Target, the flavin prenyltransferase UbiX from Gemmatimonadota (possibly just one domain of it): MRPSSAPTGLSVLSCFWVPSWIACYDASAQCAVRGCFGAAQALGATEATAHRAPRTPTPSARPSAPLSDAESEGALNRLPVILAITGASGAPYGVRLLEVLALHQVPTWLMISPHGWRLLAEECGITDDRGLKQATGGDWTSVRVFDDKDRGAEPASGSAKTAGMVICPCSMGTVAAIAHGTSRSLIERAADVVLKERRRLVLVPRETPLSLVHLRNLTLATEAGAVVLPAAPGFYHKPQQVRDLVDFVVQRVVDHLGLDIALVKRWEGNS

Starting nanobody (VHH): QVQLVESGGGLVQPGRSLRLSCAASGYDISGSTLAWYRQAPGKQRELVASISRKGSTDYADSVKGRFTISRDNGKNTVYLQMNSLKPEDTAVYYCNVLVRNYWGQGTQVTVSS

Folding the sequences together gives this model.
């Protein structure tokens, strides 16, 4: 009997979160958590008598038609988002987020911790940049890769402008380092820079159960200005497959990064 | 239950060809990136070839031009055509569904004179 890092049959048991139970739930077309922003709140202009039907359109799933040259130059000047993948269970969230960013040509600074690579291998079968690139659509023209050990790289500088950072998944050790400012790696240094420059920092922890120390560190990170966005997908949109659960969390991350990308139909109410 | 079953391995002489197959059951591969890995004795497992859901392929430098990955979604199967085999291609070959991380049990390929 061969136990291995290539567990067939045997590791299938670890993947039982999938499909059969989800397939039973598609009773209606209603889905998606209400998008936090682009949506309903601003529906001031209405067709009076209709009692204010929401007029703010659901943000599009996607990038509009190809931009003009001036808009393309603006897009080329768009600030990068830092994406870090660390050693918490939930590597598929990080892979899917990277895929979404790459497909939409969002400038992305990618960094993966040593334990992040371990989880990519263990959970996703992804052992190097080539496999990751293929699993994320095969086009990394908008992606720059940084070595987590290179603390002197561009993301470590306050003068390097970014649109923000997300750590997905985020280990509780990384949360602790950020909460206490230890700054031992490029990921931790980049997060420190993002916080001191008052840019968006989204942390996607996955840890269960949580110890008191974990809860205190999450509190400290929140007080420091990070958004703590746990990898805790909802089920009210009646997911049909594992990807739907992943997209629930990734959509929230994208929203908190200020990106106009729709992966999940937004909830607009029962009317 | 998801199963991946590799077949087509064996003992062959240098310069010959083999075709590996990996048949999936309990999981529809059509939406996934599929990969072949290999592990030679005493070495770490390495990525040999991959194919995206849209058919885009990638190969390790050591096998470019000699190996071809393909998929048949209708048969729920991924293939590795291995031509011009060399002794250094001797390994256990595994198929994998990336991200979902399903693995086959492996099939032995031995290239020796």
């Amino acid at each position: 009997m061969r136990p291995s890092s290539a567990p067939t049959g045997l590791s299938v048991l670890s993947c039982f979160w999938v499909p059969s139970w989800i397939a039973c739930y598609d009773a209606s077309a209603q889905c998606a958590v209400r998008g936090c922003f682009g949506a309903a709140q601003a529906l001031g202009a209405t067709e009076a008598t209709a009692h204010r039907a929401p007029r703010t359109p659901t943000p599009s799933a996607r990038p509009s038609a190809p931009l003009s040259d001036a808009e393309s130059e603006g897009a080329l000047n768009r600030l990068p988002v830092i994406l870090a993948i660390t050693g918490a269970s939930g590597a598929p969230y990080g892979v899917r987020l990277l895929e979404v960013l790459a497909l939409h040509q969002v400038p992305t600074w990618l960094m993966i911790s040593p334990h992040g690579w371990r989880l990519l291998a263990e959970e996703c079968g992804i052992t190097d940049d080539r496999g990751l690139k293929q699993a994320t659509g095969g086009d990394w023209t908008s992606v720059r890769v940084f070595d987590d050990k290179d603390r002197g790289a561009e993301p470590a500088s306050g003068s390097a402008k970014t649109a923000g950072m997300v750590i997905c998944p985020c280990s509780m050790g990384t949360v602790a380092a950020i909460a206490h400012g230890t700054s031992r790696s490029l990921i931790e240094r980049a997060a420190d820079v993002v916080l001191k420059e008052r840019r968006r920092l989204v942390l996607v922890p996955r840890e269960t159960p949580l110890s008191l120390v974990h809860l205190r560190n999450l509190t400290l990170a929140t007080e420091a200005g990070a958004v703590v966005l746990p990898a805790a997908p909802g089920f009210y949109h009646k997911p049909q497959q594992v990807r739907d659960l992943v997209d629930f969390v990734v959509q929230r991350v994208v929203d908190h990064l200020g990106l106009d990308i729709a992966l999940v139909k937004r909830w607009e109410g029962n009317s | 239950q998801v199963q991946l079953v590799e077949s087509g391995g064996g003992l062959v002489q240098p310069g010959r060809s083999l075709r590996l197959s990996c048949a999936a059951s309990g999981y529809d591969i059509s939406g996934s990136t599929l990969a072949w890995y290999r592990q030679a004795p005493g070495k770490q497992r390495e990525l040999v070839a991959s194919i995206s859901r849209k058919g885009s392929t990638d190969y390790a430098d050591s096998v470019k031009g000699r190996f071809t990955i393909s998929r048949d979604n209708g048969k729920n199967t991924v293939y590795l055509q291995m031509n011009s085999l060399k002794p250094e291609d001797t390994a256990v070959y595994y198929c994998n569904v990336l991200v979902r991380n399903y693995w086959g049990q492996g099939t032995q390929v031995t290239v020796s004179s």

The site is a patch of helices and loops centred on target residues E122 to A135, with P92 and E99 alongside. The nanobody's CDR3 lies against the target's E122 to I126 stretch, while CDR1 and CDR2 gather around target Q134 and R130. Framework residues join in: Y37 hydrogen-bonds to target G125 and T127, and L47 to target R130.

All structures and binding changes here come from computer prediction, with nothing measured at the bench. Numbering runs sequentially along each chain and follows no antibody scheme. Every swap is in the nanobody and is made on the reference, the best design so far.

The first variant is N101I. In CDR3, N101 hydrogen-bonds to the backbone of target E122 and G125 and packs against E123 and C124. The swap is predicted to weaken binding sharply, and no reliable pose emerges. Isoleucine is similar in size to asparagine, but its side chain cannot form hydrogen bonds, so it probably leaves those backbone groups without a partner.

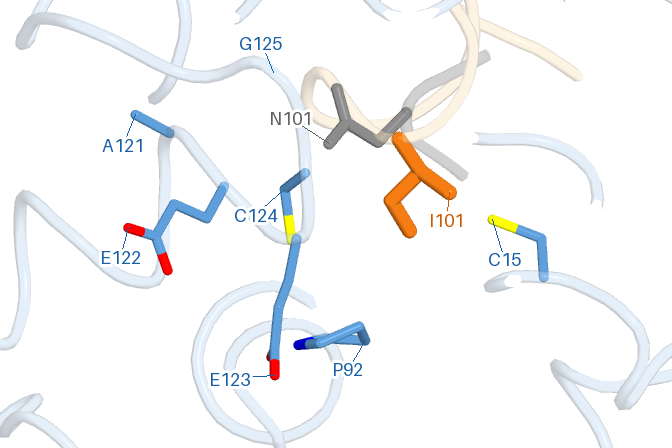
N101I laid onto the reference pose near target E122 to G125, with the old side chain gray, the new one orange and target residues blue. Here and below, any dashes link polar atoms that lie close in one sampled model; some don't hold up in repeat predictions, and the text doesn't count them.

T57G removes a CDR2 side chain that only grazes target Q134. This is predicted to strengthen binding, and G57 enters the reference. Glycine stays just as marginal to Q134, so the contacts don't explain the gain.

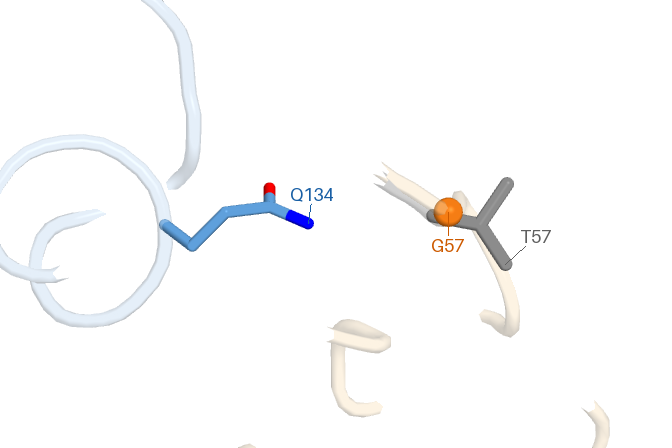
T57G beside target Q134.

Next comes T33Q+N101R. T33, in CDR1, hydrogen-bonds to the backbone of target Q134 and packs on Q134 and A135, while N101 holds the target's E122 to G125 backbone. The pair is expected to hurt badly, leaving the nanobody without a convincing placement. Arginine can donate hydrogen bonds, but may be too long to make the ones asparagine does. T33Q could also contribute.

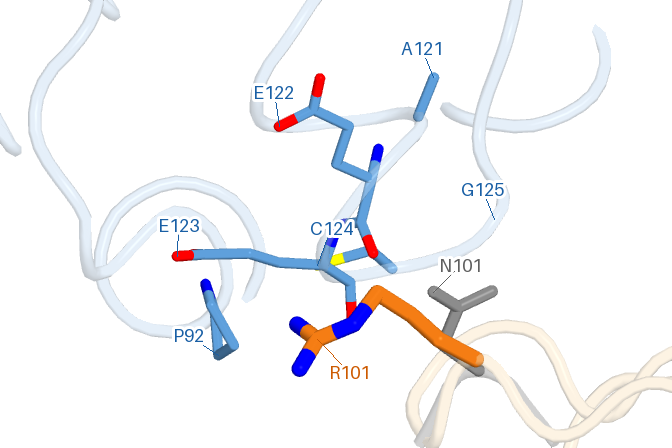
N101R overlaid on the reference pose, with target P92 and A121 to G125.

I51Q+V99R+R100I changes one CDR2 and two CDR3 residues. I51 brushes target Q134, V99 makes a backbone-to-backbone hydrogen bond with target C124, and R100 just reaches target E123 and V242. Predicted binding weakens greatly, with no dependable pose. An arginine at 99 might sit poorly near the target's positively charged R96 and R243, though the three swaps can't be separated.

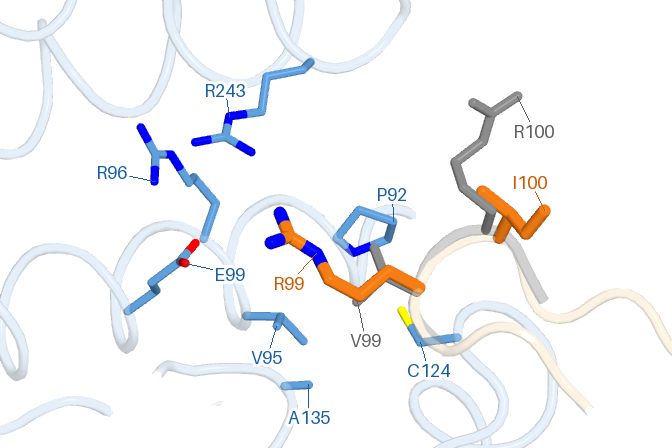
V99R and R100I on the reference pose, near target P92, V95, R96, E99, C124 and R243.

In S56T+L98S+N101S, the CDR2 residue S56 starts with a backbone hydrogen bond to target Q134. L98, in CDR3, packs on target G125, G131 and A135, and N101 has its two bonds to the target backbone. This variant is expected to hurt a great deal, and its position on the target is unresolved. Serine offers little of leucine's nonpolar surface and has less reach than asparagine, so either CDR3 swap is a plausible cause.

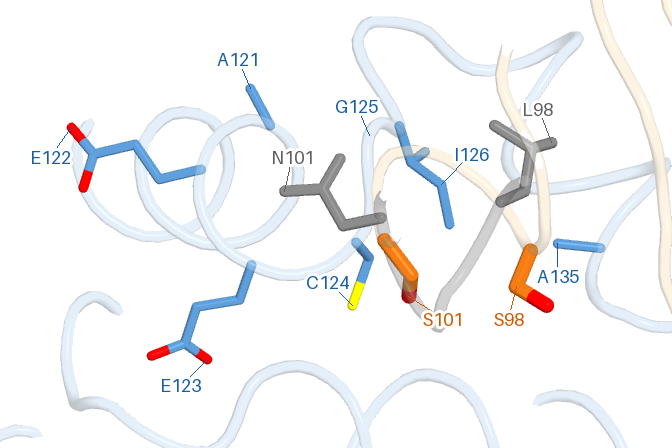
L98S and N101S overlaid on the reference pose, with target A121 to I126 and A135.

D58F replaces the CDR2 aspartate that forms a salt bridge with target R130 and packs on Q134. It is predicted to weaken binding severely, and no trustworthy complex forms. The likely problem is that a bulky, neutral ring cannot supply the negative charge that pairs with the arginine.

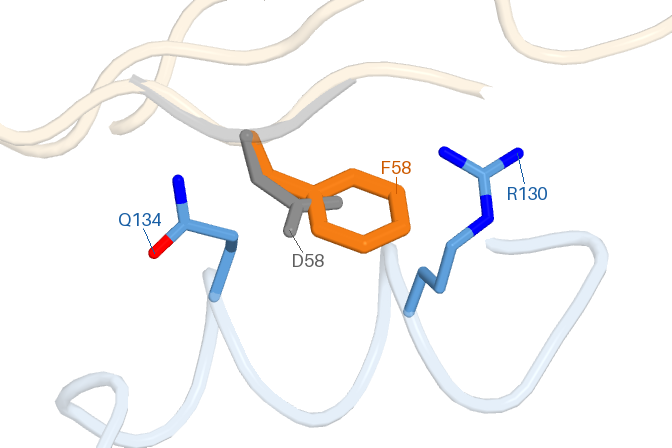
D58F on the reference pose, beside target R130 and Q134.

T33V+R53S+L98Q touches all three CDRs. T33 bonds to the target's Q134 backbone, R53 forms a salt bridge with target E99, and L98 rests on target G125, G131 and A135. Together the swaps are expected to hurt heavily, and the docking becomes uncertain. Valine lacks threonine's hydroxyl, serine lacks arginine's charge, and glutamine brings a polar group to a nonpolar contact. Any of these could matter.

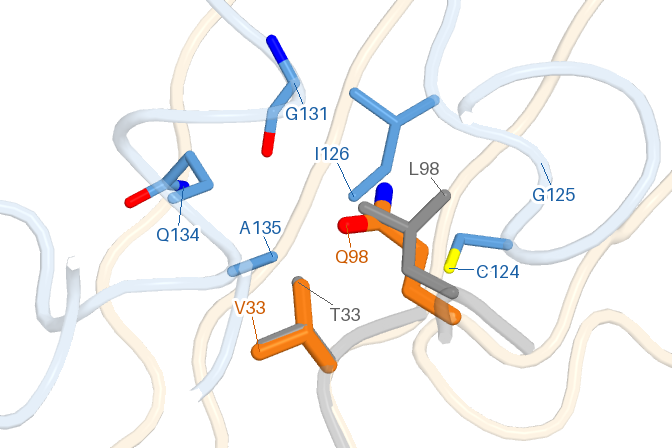
L98Q and T33V laid onto the reference pose, with target C124 to I126, G131, Q134 and A135.

V99E+R100W+N101T rewrites three consecutive CDR3 positions. Beforehand, V99 pairs with the backbone of target C124, R100 is at the fringe of the interface, and N101 bonds to target E122 and G125. The prediction is much weaker binding, without a credible pose. Threonine may be too short to stand in for asparagine, and glutamate puts a charge near the nonpolar target residues P92 and V95. Neither effect is isolated.

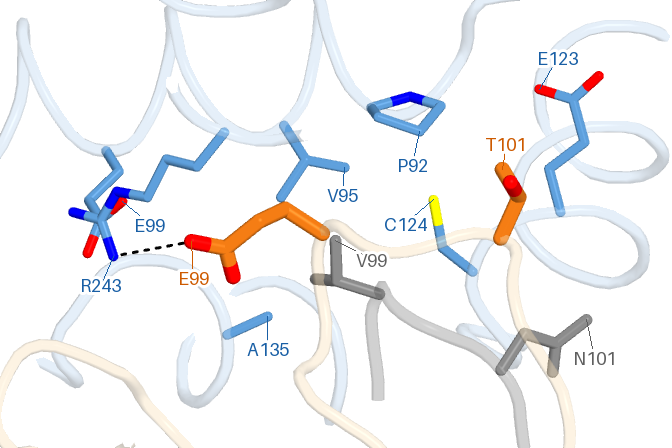
V99E and N101T, with target P92, V95, E99, E123 and C124.

S50N+Y59R alters two CDR2 residues. S50 packs on target Q134 and hydrogen-bonds to it through both backbone and side chain, whereas Y59 makes only slight contact with target R130. The combination is expected to hurt considerably, and no pose can be trusted. Asparagine may crowd the close fit at Q134, or the new arginine may be repelled by R130.

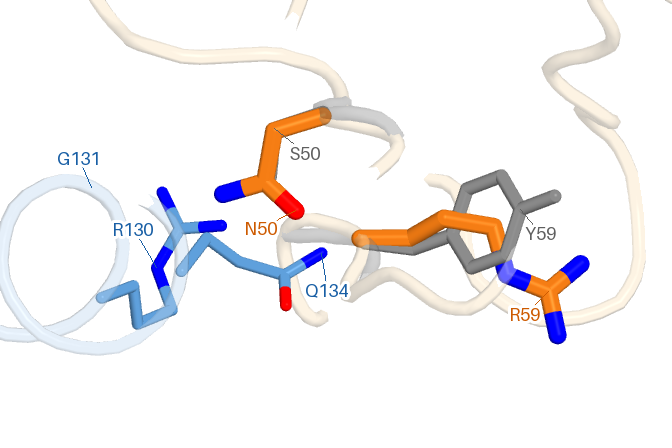
S50N and Y59R overlaid on the reference pose, near target R130, G131 and Q134.

With I51V+G57R+L98D, two of the old residues, I51 and G57, scarcely meet target Q134, while L98 packs on target G125, G131 and A135. Binding is predicted to weaken drastically, and the nanobody finds no clear placement. L98D is the main suspect, since burying a carboxylate against a largely nonpolar surface is usually costly, but the other swaps aren't cleared.

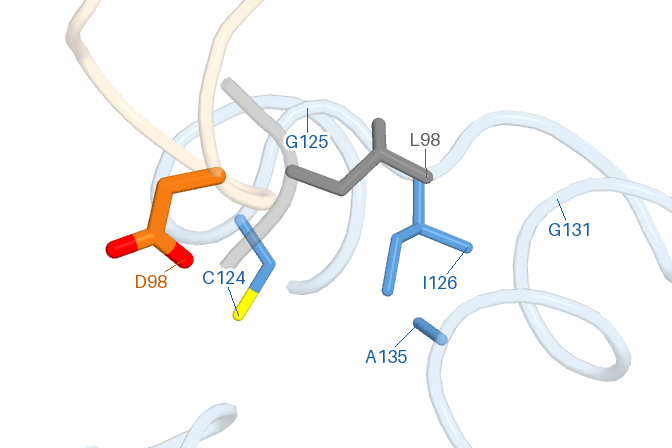
L98D on the reference pose, with target C124 to I126, G131 and A135.

S52N+R100E changes two lightly engaged residues: S52 in CDR2 grazes target Q134, and R100 skims target E123 and V242. The pair is expected to help, and both swaps join G57 in the reference. The pose shifts, N52 hydrogen-bonds to Q134, and E100 has no lasting contact with the target. The extra bond is an appealing explanation, since the longer amide can reach the glutamine, but the charge reversal at 100 may share the credit.

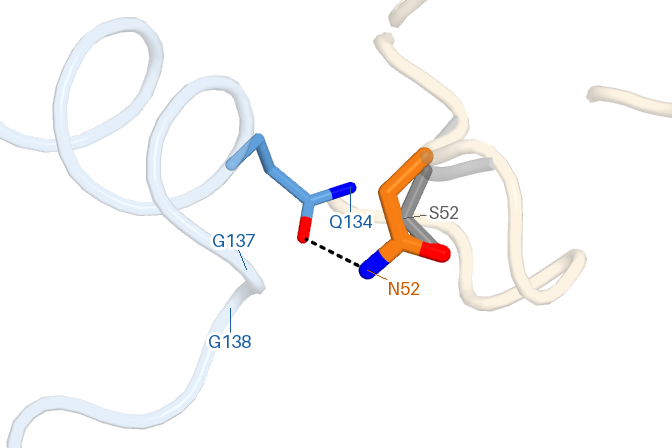
S52N near target Q134, G137 and G138, with the previous nanobody laid onto the new pose.

D58N turns the aspartate that pairs with target R130 and packs on Q134 into an amide of nearly the same shape. It is predicted to weaken binding by a wide margin. In a shifted pose, N58 still hydrogen-bonds to R130 and packs on Q134, and nanobody N101 even gains a bond to the backbone of target E123. The salt bridge is gone, however. Taken with D58F, this suggests the charge itself is what counts.

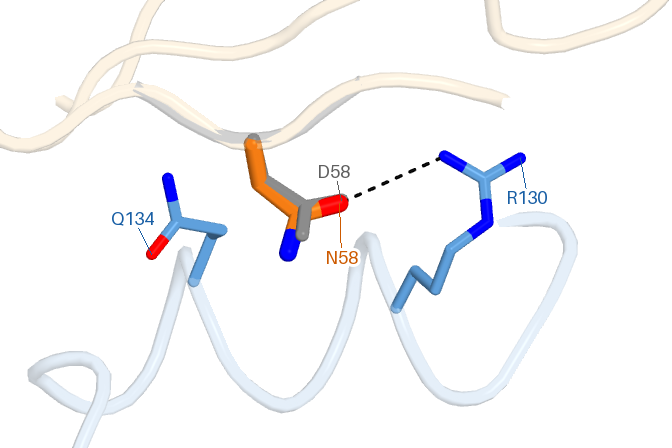
D58N beside target R130 and Q134, with the previous nanobody laid onto the new pose.

I51E+E100I replaces a residue that brushes target Q134 and another with no stable target contact. Predicted binding is essentially unchanged, so the reference stays. E51 remains marginal and I100 remains unengaged. As the pose shifts, nanobody N52 picks up packing on Q134 and S50 loses it. Both swapped positions appear tolerant, which hints that V99R was the trouble in I51Q+V99R+R100I, although the background differs.

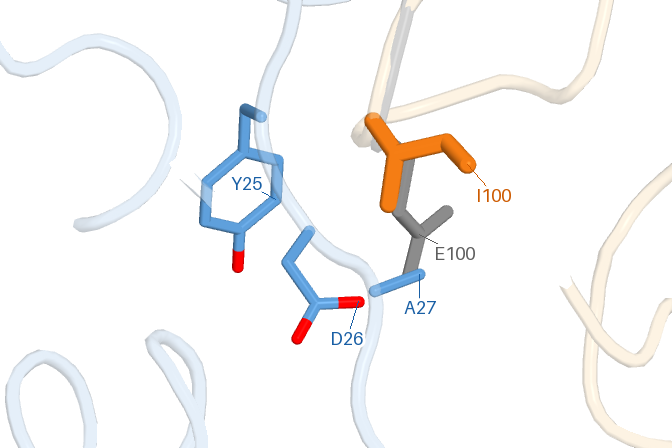
E100I with target Y25, D26 and A27, the previous nanobody laid onto the new pose.

Then there is R53K+G57M+V99Y. R53 has its salt bridge to target E99 but also sits close to the like-charged target R243. G57 hardly meets target Q134, and V99 pairs with the backbone of target C124. This variant is predicted to strengthen binding, and all three swaps carry forward.

Y99 keeps the C124 bond, packs on target P92 and V95, and hydrogen-bonds to the P92 backbone. K53 only grazes E99, so both the salt bridge and the close approach to R243 disappear, while M57 stays peripheral. The pose shifts, and nanobody T33 and L98 lose their packing on target A135 and G125, respectively. Tyrosine probably contributes by covering nonpolar surface with its ring while its hydroxyl finds a partner, but relief of the charge repulsion could also help.

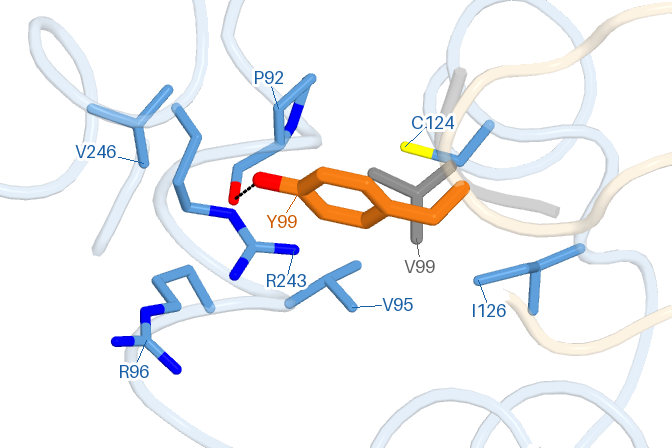
V99Y among target P92, V95, R96, C124, I126, R243 and V246.

D58W puts the largest aromatic side chain where aspartate packs on target R130 and Q134 and forms the salt bridge to R130. It is expected to hurt greatly, and no reliable pose results. As with phenylalanine and asparagine, the missing negative charge is the likely cause, perhaps compounded here by bulk.

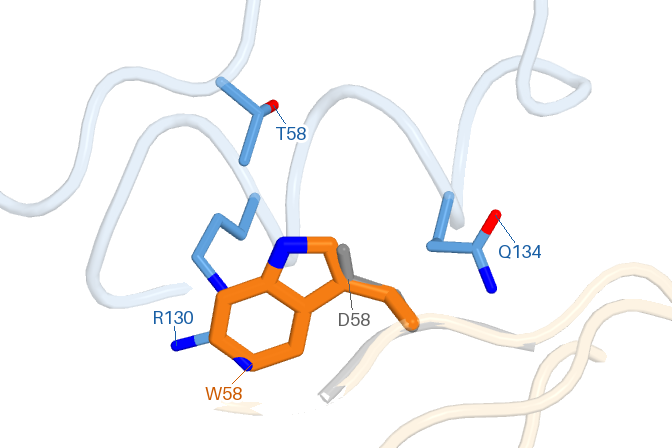
D58W overlaid on the reference pose, with target T58, R130 and Q134.

In I51T+L98Y+N101V, I51 is again only brushing target Q134, L98 now packs on target I126 and G131, and N101 still bonds to the backbone of target E122 and G125. Binding is predicted to weaken steeply, with the placement left in doubt. Valine, like isoleucine, cannot make asparagine's side-chain hydrogen bonds, which may be enough to explain it. Tyrosine could also be too large at 98.

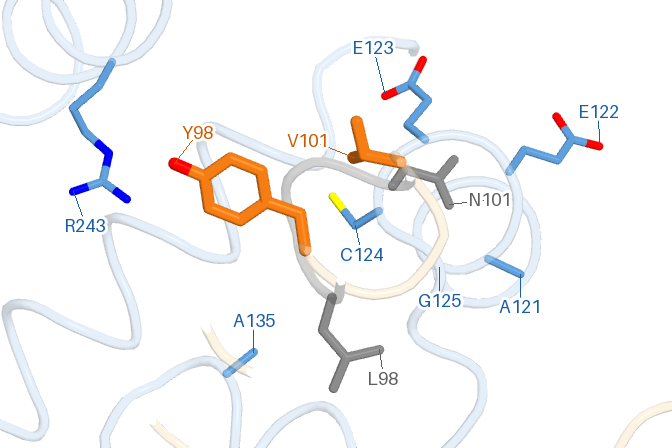
L98Y and N101V on the reference pose, near target A121 to G125, A135 and R243.

The best design overall is the reference produced by R53K+G57M+V99Y. Relative to the start it carries S52N+R53K+T57M+V99Y+R100E, and it is predicted to bind far more strongly, through a confidently modelled interface.

Final nanobody: QVQLVESGGGLVQPGRSLRLSCAASGYDISGSTLAWYRQAPGKQRELVASINKKGSMDYADSVKGRFTISRDNGKNTVYLQMNSLKPEDTAVYYCNVLYENYWGQGTQVTVSS

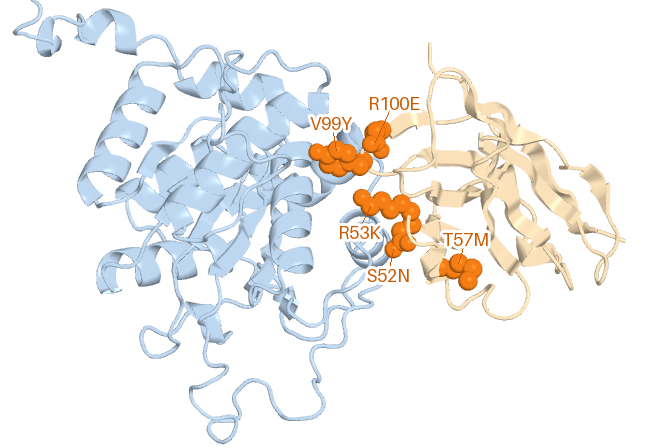
The whole final complex, with the target pale blue, the nanobody pale orange and the side chains that differ from the start as orange spheres.

For this target, the predictions favor keeping two polar anchors on the nanobody. One is a negative charge at 58, facing target R130, where even the look-alike asparagine falls well short. The other is asparagine at 101, bonding to the backbone of target E122 and G125. Every variant that replaces it fares badly, although only N101I tests it alone.

Between them, the predictions favor a medium-sized nonpolar side chain such as leucine at 98, against target I126 and G131. At 99, tyrosine suits the surface formed by target P92 and V95 while preserving the backbone bond to C124. The small polar nanobody residues T33, S50 and S56 hydrogen-bond to target Q134 and look worth keeping. All of this rests on combined swaps. Framework Y37 and L47 also hold their contacts in the final design, but are never varied.

Nanobody positions 51, 57 and 100 seem to offer the most freedom, and the salt bridge from 53 appears dispensable. The changes to avoid are neutralizing 58, replacing the amide at 101 and, more tentatively, putting polar or bulky residues at 98 or a charge at 99.